The target is an Spx/MgsR family RNA polymerase-binding regulatory protein from a Chloroflexia bacterium.

Target sequence: MIDAWIYSSCSSCKSTEAMLRDSGIAFNRRDFFKERFSRDELASLLSQAGLTTGDVLSRRSKVYQSRQDEIDQLDDDALLALMIEEPTLLRRPIVIGDGGVVIGHNPGQLEALISANHDNPVLSKE

Starting minibinder: SEEEERRIKEELLARLFLRVQPFDIEENKLIDSGASKEAINELLRGLDRVENIFLREGRRLLGEREFKKFKKKVDDMVES

Predicted starting complex, target first:
């Protein structure tokens, strides 16, 4: 099953979502600005994907830009807590499936992830 | 008119989207290759310059109400 973490106002998220929908693959859509992650939820999801908080840290965030030296000194637990409070700190979109994760709108990686997950049942009318 | 302003806003956002996509691609490459923080920051300064061009144009062409909406969408686009 594919999970897509998005912010519905983000153009990159719209582009990734369009590719997912065009492929016909089933996916769970989560707008994490509307439905915030809990700390335990985000920690569990990152651990399952083999990602650190640094891997998903958005340097484009205005929060990051204004507090860069402070944020760069945080350990993983402290950074995770801040990401919950300031969701612009999370890179987006993030697409998680069997065999991989795609961070940001990356058509090549997204196509590869979709292909790897087509072995899972999909709802279709044949 | 506000209808004309909405059309102008959407044109500016479409143009900005095309300008931001190369930054998204290059940022991903830099992160994947383990590039230095300084290299990533230099890329992001380029993105800041693009953002400022579009904010300045939006301020010139849009009234206060539509500019506020425009700025929110610009922020959402450049912070992703």
């Amino acid at each position: 099953m594919i999970d897509a973490w998005i912010y519905s106002s983000c153009s990159s998220c719209k582009s990734t979502e369009a590719m997912l929908r065009d492929s016909g693959i089933a996916f769970n859509r989560r707008d994490f600005f509307k439905e915030r992650f809990s700390r335990d939820e985000l920690a569990s999801l990152l651990s399952q994907a083999g990602l650190t908080t640094g891997d998903v840290l958005s340097r484009r965030s205005k929060v990051y830009q204004s507090r860069q030296d402070e944020i760069d000194q945080l350990d993983d637990d402290a950074l995770l807590a801040l990401m919950i409070e300031e969701p612009t700190l999370l890179r987006r979109p993030i697409v998680i499936g069997d065999g991989g994760v795609v961070i940001g709108h990356n058509p090549g990686q997204l196509e590869a992830l979709i292909s790897a997950n087509h072995d899972n049942p999909v709802l279709s009318k044949e | 008119s506000e209808e004309e302003e909405r059309r102008i806003k959407e044109e500016l956002l479409a143009r900005l989207f095309l300008r931001v996509q190369p930054f998204d691609i290059e940022e991903n490459k830099l992160i994947d290759s383990g590039a230095s923080k300084e290299a990533i920051n230099e890329l992001l300064r380029g993105l800041d310059r693009v953002e400022n061009i579009f904010l300045r144009e939006g301020r010139r062409l849009l009234g206060e109400r539509e500019f506020k909406k425009f700025k929110k969408k610009v922020d959402d686009m450049v912070e992703s």

All structures and outcomes here are predicted by a model, and none has been checked by experiment.

## Design 1

Q: What does V20->I/D24->N, in the binder's first helix, do to the starting design?

A: It is predicted to be severely damaging, and the model cannot place the binder reliably. V20 only grazes target R60, but D24 forms a salt bridge with it. Neutral asparagine cannot supply that charge, which may explain the loss. The start remains the working design.

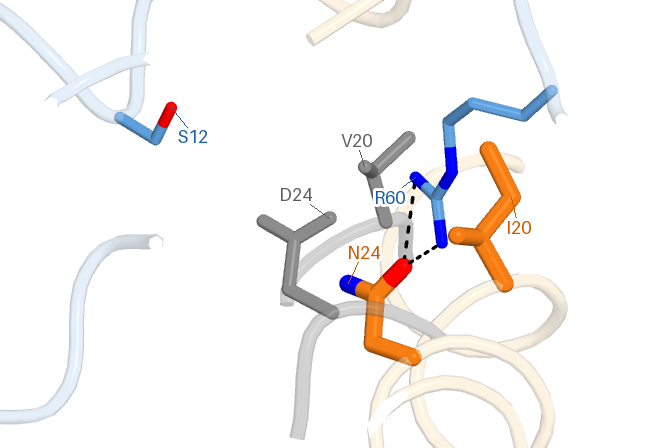
D24->N and V20->I near target S12 and R60, with old side chains gray, new ones orange and target residues blue. Here and below, any dashes link polar atoms that lie close in one sampled model; a bond that most other predictions lack is treated as absent in the text.

## Design 2

Q: How does V78->I/E79->D, where the third helix runs into the tail, fare?

A: By the model, it is less likely to bind. I78 keeps the backbone hydrogen bond to target R60. The shorter D79 still packs against target S61 and K62, but gives up E79's packing on R60 and backbone hydrogen bond to S58. Reduced reach may be the cost.

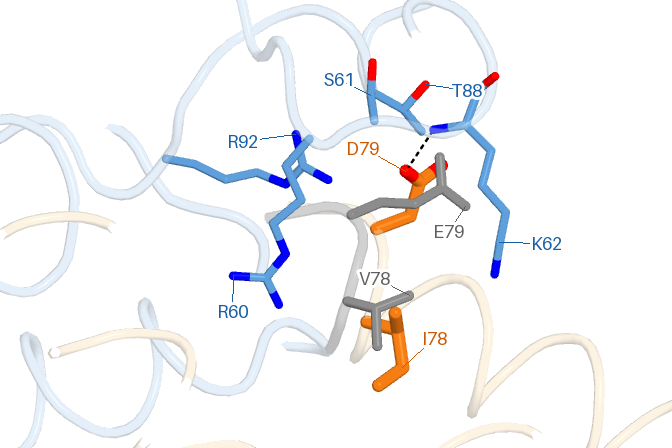
E79->D and V78->I with target R60, S61, K62 and R92.

## Design 3

Q: What about E27->P/K37->R, in the first and second helices?

A: Heavy damage is predicted, with no trustworthy pose. Binder E27 forms a salt bridge with target R60, and binder K37 with target D72. Arginine keeps the positive charge, whereas proline removes an acid and tends to break helices, making it the likelier culprit.

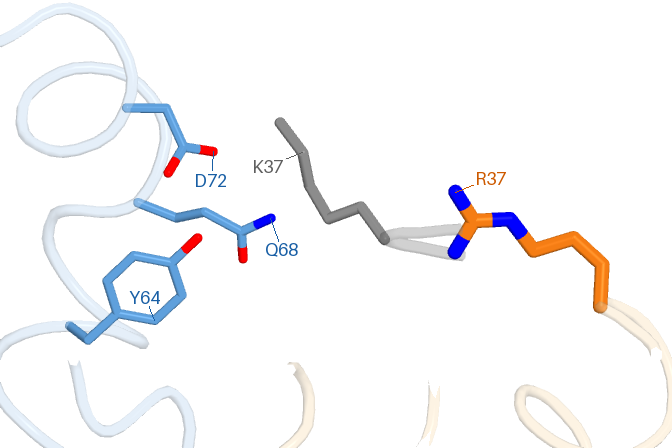
K37->R, overlaid on the earlier pose, with target Y64, Q68 and D72.

## Design 4

Q: How does L47->F/E79->D compare with the working design?

A: It is predicted to be damaging. In the second helix, F47 merely brushes target R60, as leucine does. D79 again loses the contacts with target S58 and R60, which points toward the shortened acid without isolating it.

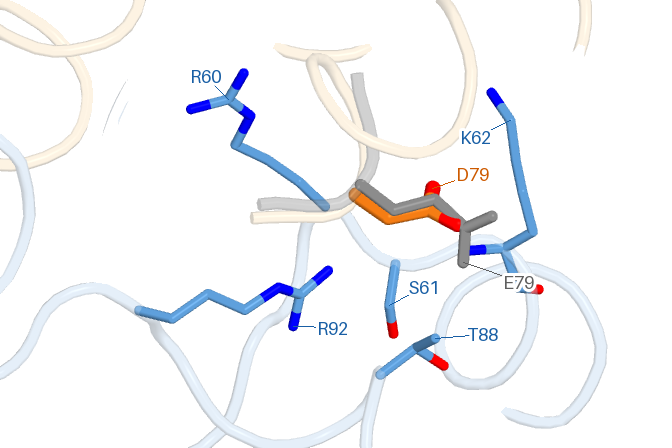
E79->D with target R60, S61, K62 and R92.

## Design 5

Q: What follows from L44->W/D76->L, in the second and third helices?

A: The model finds this much less likely to bind. W44 lies against target R59 and R60, as leucine does. L76 still packs on target Y7 but cannot hydrogen-bond to it as D76 does, and binder K72 loses its bond to Y7 too. Those polar losses, or tryptophan's bulk, may be responsible.

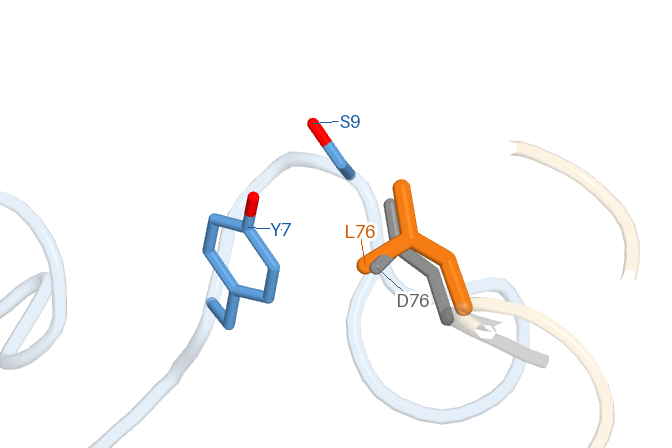
D76->L with target Y7 and S9.

## Design 6

Q: What is the effect of F17->Y/E79->W?

A: The pair is predicted to be very damaging, leaving the binder's placement uncertain. F17, in the first helix, rests on target S11, while E79 fits against target R60, S61 and K62. Tryptophan may be too large there, though the added hydroxyl at 17 could also matter.

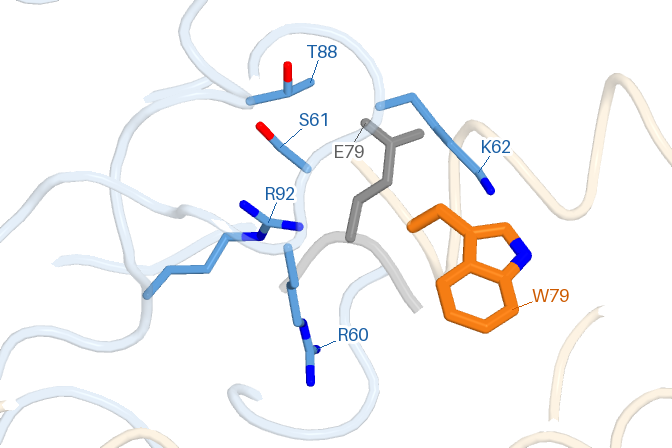
E79->W with target R60, S61, K62 and R92.

## Design 7

Q: And K37->I/E79->K?

A: Binding becomes far less likely, by the model, and no dependable pose emerges. Isoleucine cannot form the salt bridge to target D72, and lysine brings positive charge to a position beside target R60, K62 and R92. Either could be unfavorable.

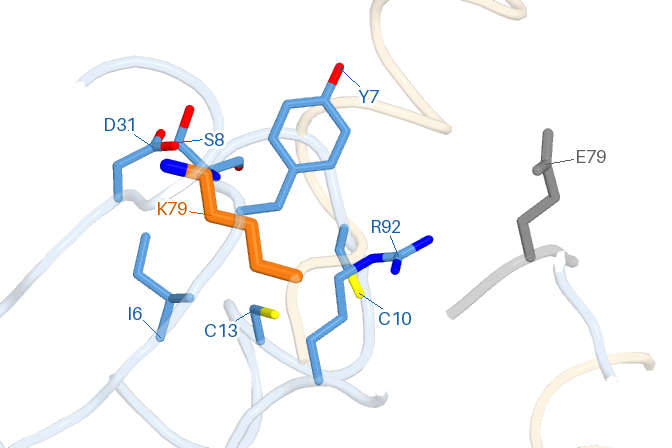
E79->K, overlaid on the earlier pose, with target residues including Y7, C10, D31 and R92.

## Design 8

Q: What does K37->Q/M77->I do?

A: It is predicted to be damaging. Q37 trades the salt bridge to target D72 for glancing contact with target R59, Y64 and Q68. Position 77, in the third helix, hardly meets the target with either residue, so the missing charge pair is the more plausible cause.

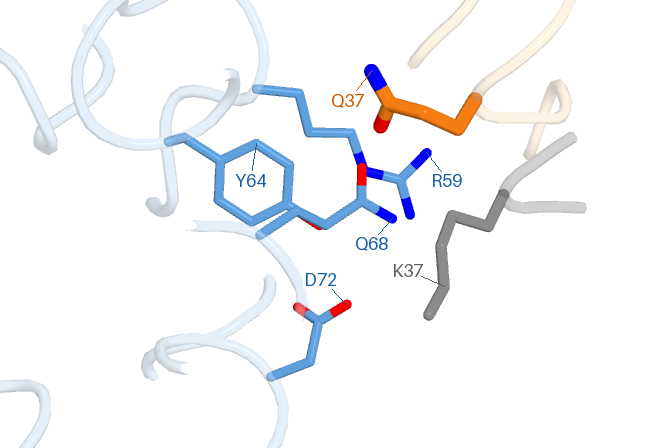
K37->Q with target R59, Y64, Q68 and D72.

## Design 9

Q: How does D24->N/E79->I turn out?

A: The model rates it far less likely to bind and cannot settle on a pose. Two acids next to target R60 disappear together, including the salt-bridging D24, so the blame cannot be divided from this design.

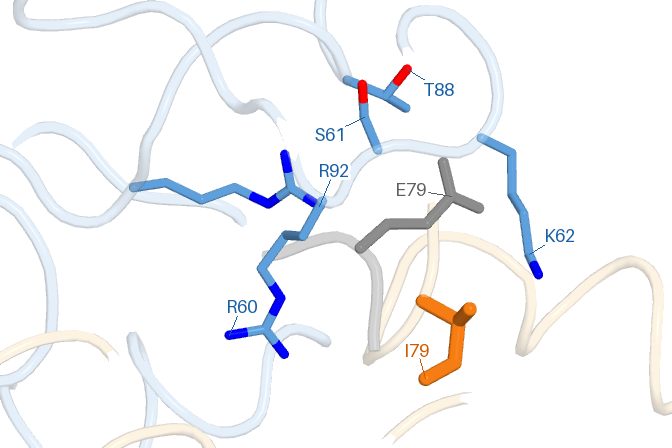
E79->I with target R60, S61, K62 and R92.

## Design 10

Q: What happens with D24->A/L47->I?

A: Severe damage is predicted, again without a reliable pose. L47 has only marginal contact with target R60, while alanine removes D24's salt bridge to it. Every replacement of D24 so far accompanies a lost pose, suggesting that this acid anchors the binder.

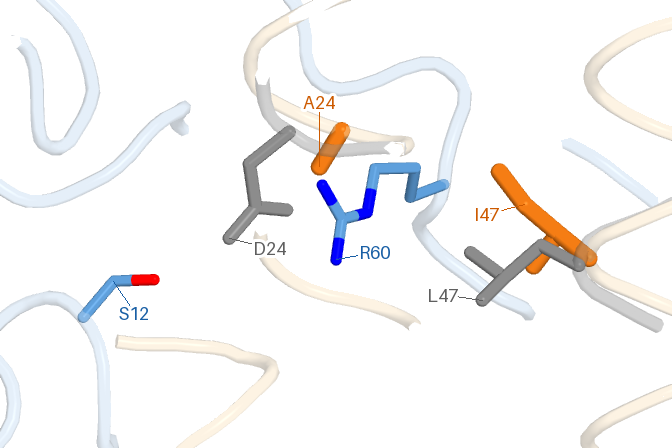
D24->A and L47->I, overlaid on the earlier pose, with target S12 and R60.

## Design 11

Q: What comes of D48->F/S80->N, in the second helix and at the last residue?

A: This is predicted to be advantageous and becomes the working design. D48 scarcely reaches target Q65, whereas the phenylalanine ring packs against it. S80 rests on target R92; N80 hydrogen-bonds to target S12, makes a backbone hydrogen bond to S58 and packs on R60. Both the broad ring and the longer polar side chain may contribute.

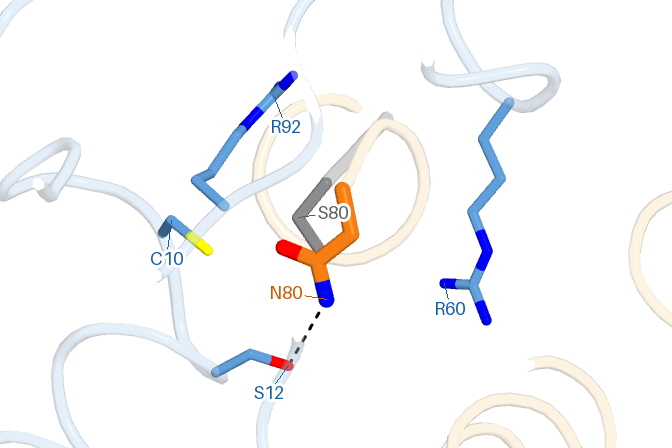
S80->N with target C10, S12, R60 and R92.

## Design 12

Q: On that background, how does K37->N/L47->W fare?

A: It is less likely to bind, by the model. N37 swaps the salt bridge to target D72 for a hydrogen bond to target R59. L47 now packs on target R60, and the bulkier W47 largely loses that contact. The new bond apparently does not repay these losses.

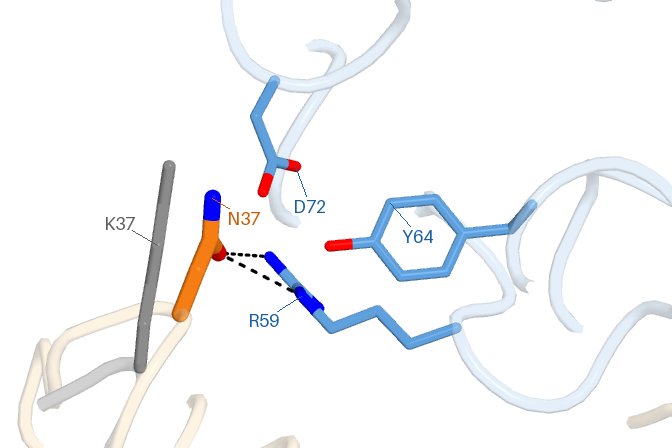
K37->N with target R59, Y64 and D72.

## Design 13

Q: What does K29->S/S33->N do in the first helix?

A: It is predicted to be tolerated, with no real change, and is not carried forward. Neither position holds a lasting contact with the target, before or after. Binder N80 stops packing on target R60, at no evident cost.

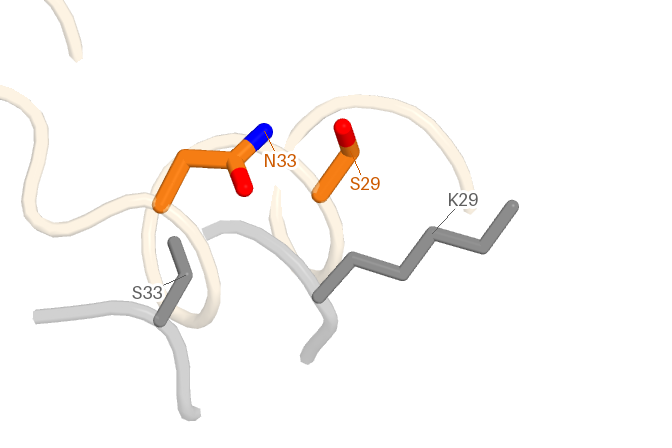
K29->S and S33->N, with no target residue near enough to draw.

## Design 14

Q: What about F23->W/E79->L?

A: The model predicts damage. In the first helix, W23 loses phenylalanine's faint contact with target R60. L79 only skims target R60, S61 and K62, without the backbone hydrogen bonds to S58 and R92, and binder N80 loses its bond to target S12. A loosened tail may outweigh the packing gained elsewhere.

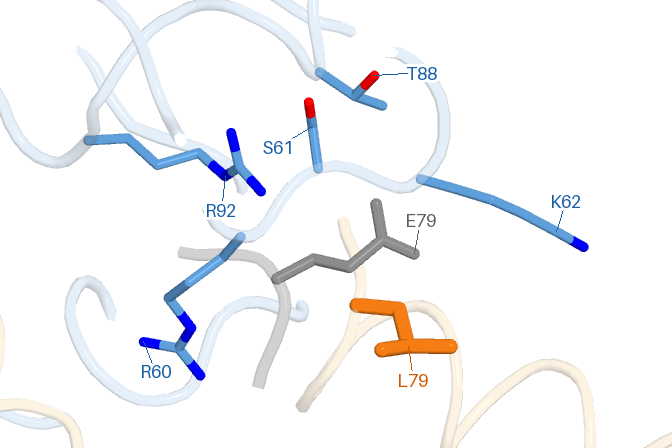
E79->L with target R60, S61, K62 and R92.

## Design 15

Q: How does F17->H/L44->Y compare?

A: It is more likely to bind, by the model, and both mutations join the working design. H17 touches target S11 more lightly than phenylalanine does, and Y44 packs on target R59 and R60, just like leucine. Tyrosine's ring and hydroxyl may suit those arginines, but the contacts do not explain the gain.

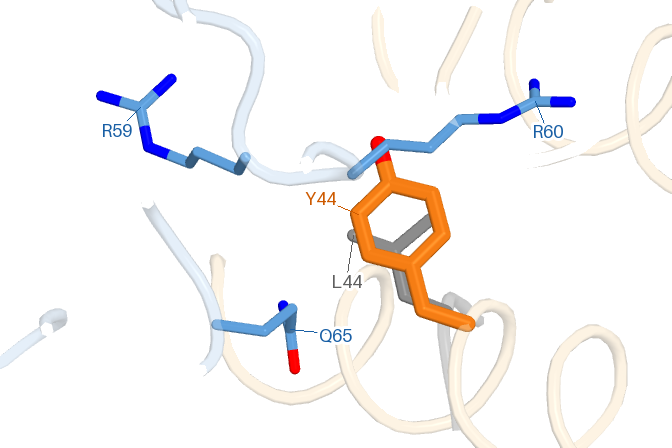
L44->Y with target R59, R60 and Q65.

## Design 16

Q: What is the result of D32->S/D75->E, in the first and third helices?

A: The pair is predicted to be advantageous and is carried forward. S32 gives up D32's hydrogen bonds to target N106 and Q109, while position 75 stays barely in touch with target K62. Elsewhere, binder K72 loses its bond to target Y7, but binder H17 and V20 pack on target S11, with H17 also hydrogen-bonding to it. The benefit may come indirectly, from a reseated first helix.

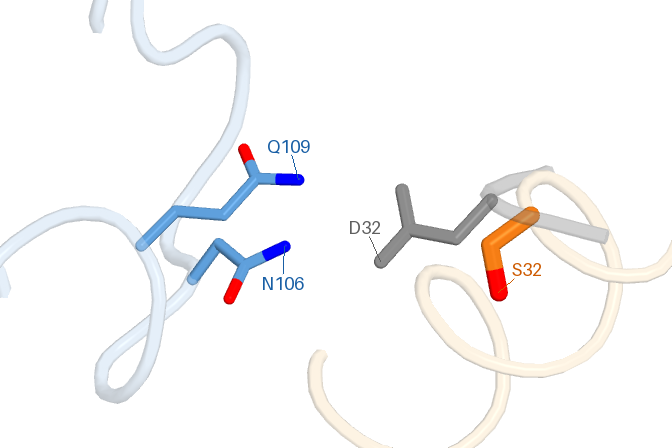
D32->S with target N106 and Q109.

## Design 17

Q: What does E2->D/E79->I do now?

A: It is predicted to be tolerated, with about the same standing, and the working design stays. Position 2 lies off the interface. I79 lacks E79's backbone hydrogen bond to target R92 but packs on R60, S61, K62 and R92. In this background, good packing seems able to stand in for the acid.

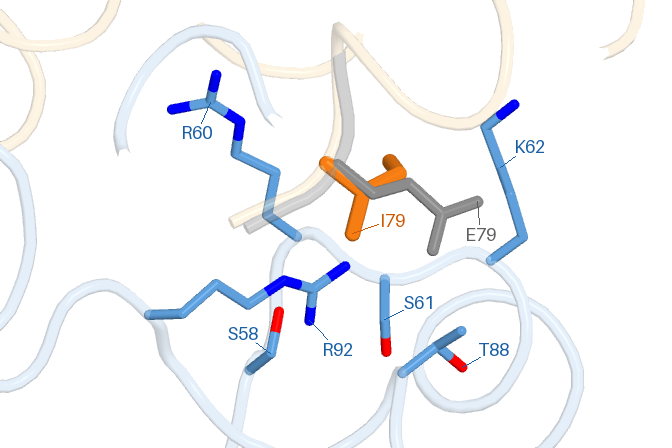
E79->I with target S58, R60, S61, K62 and R92.

## Design 18

Q: What about L16->F/K69->I, in the first and third helices?

A: By the model, this is much less likely to bind. Neither position has steady contact with the target, before or after. Yet binder H17 loses its hydrogen bond to target S11, binder I25 leaves target P107, and binder D24 rearranges its bonds around target S11 and S12. The mutations may disturb how the binder's helices pack.

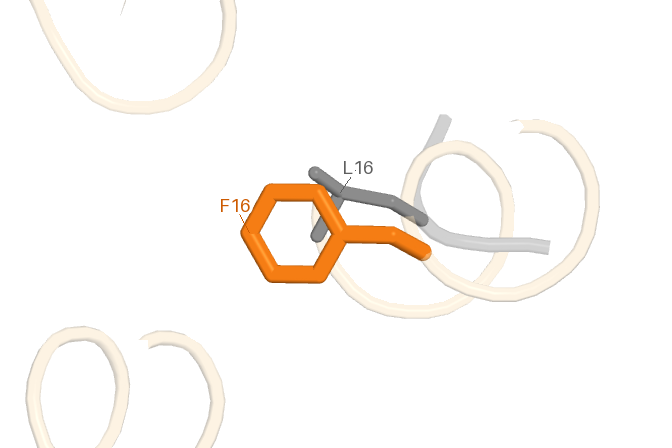
L16->F, with no target residue near enough to draw.

## Design 19

Q: How does N28->A/N52->D fare?

A: It is predicted to be damaging. In the first helix, N28 hydrogen-bonds to the backbone of target H105, whereas alanine can only pack, against target G104 and N106. Position 52, in the second helix, stays off the interface. Binder N41 and F48 also lose contacts with target Q65 and K62, respectively, so the missing bond may let the binder shift.

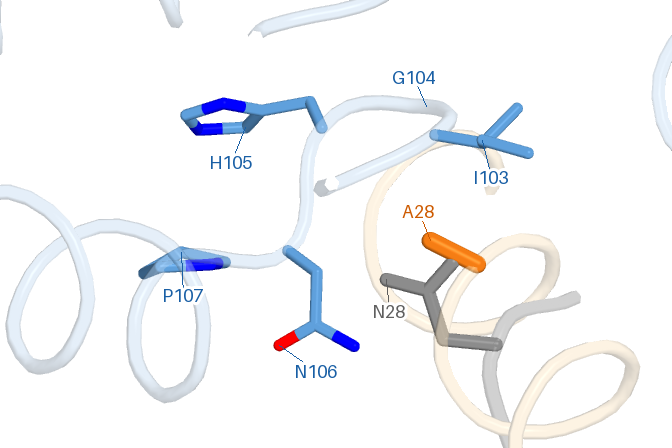
N28->A with target G104, H105, N106 and P107.

## What the predictions favor

Design 16 is the best overall, carrying F17->H/D32->S/L44->Y/D48->F/D75->E/S80->N. Its interface is confidently modelled, and it is predicted to be far more likely to bind than the start.

Final sequence: SEEEERRIKEELLARLHLRVQPFDIEENKLISSGASKEAINELYRGLFRVENIFLREGRRLLGEREFKKFKKKVEDMVEN

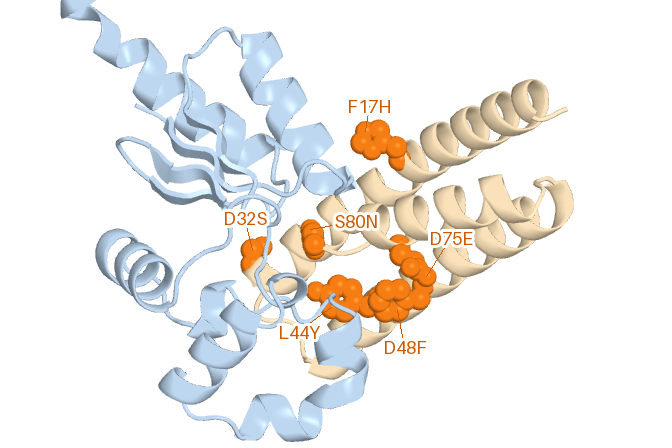
The final complex, with the target pale blue, the binder pale orange and side chains that differ from the start as orange spheres.

The predictions favor surrounding target R60 with acids at binder positions 24 and 27, packing from Y44 and L47, and hydrogen bonds from N80 and the backbone of V78. At the edges, they favor charge pairs from binder K37 to target D72 and binder E51 to target K62, and a ring at 48 against target K62 and Q65. Polar side chains suit the rest: binder H17 meets target S11, N80 meets S12, D76 meets Y7, and N28 meets the H105 backbone. Position 79 seems to need a close fit, which glutamate or, in the final background, isoleucine provides.

Mutations always come in pairs here, so individual roles are inferred. The predictions argue against removing the charge at 24 or 37, placing proline at 27, losing the hydrogen bonds at 28 or 76, or using aspartate, leucine, lysine or tryptophan at 79. They also caution against treating positions away from the interface, such as 16 and 69, as free to change.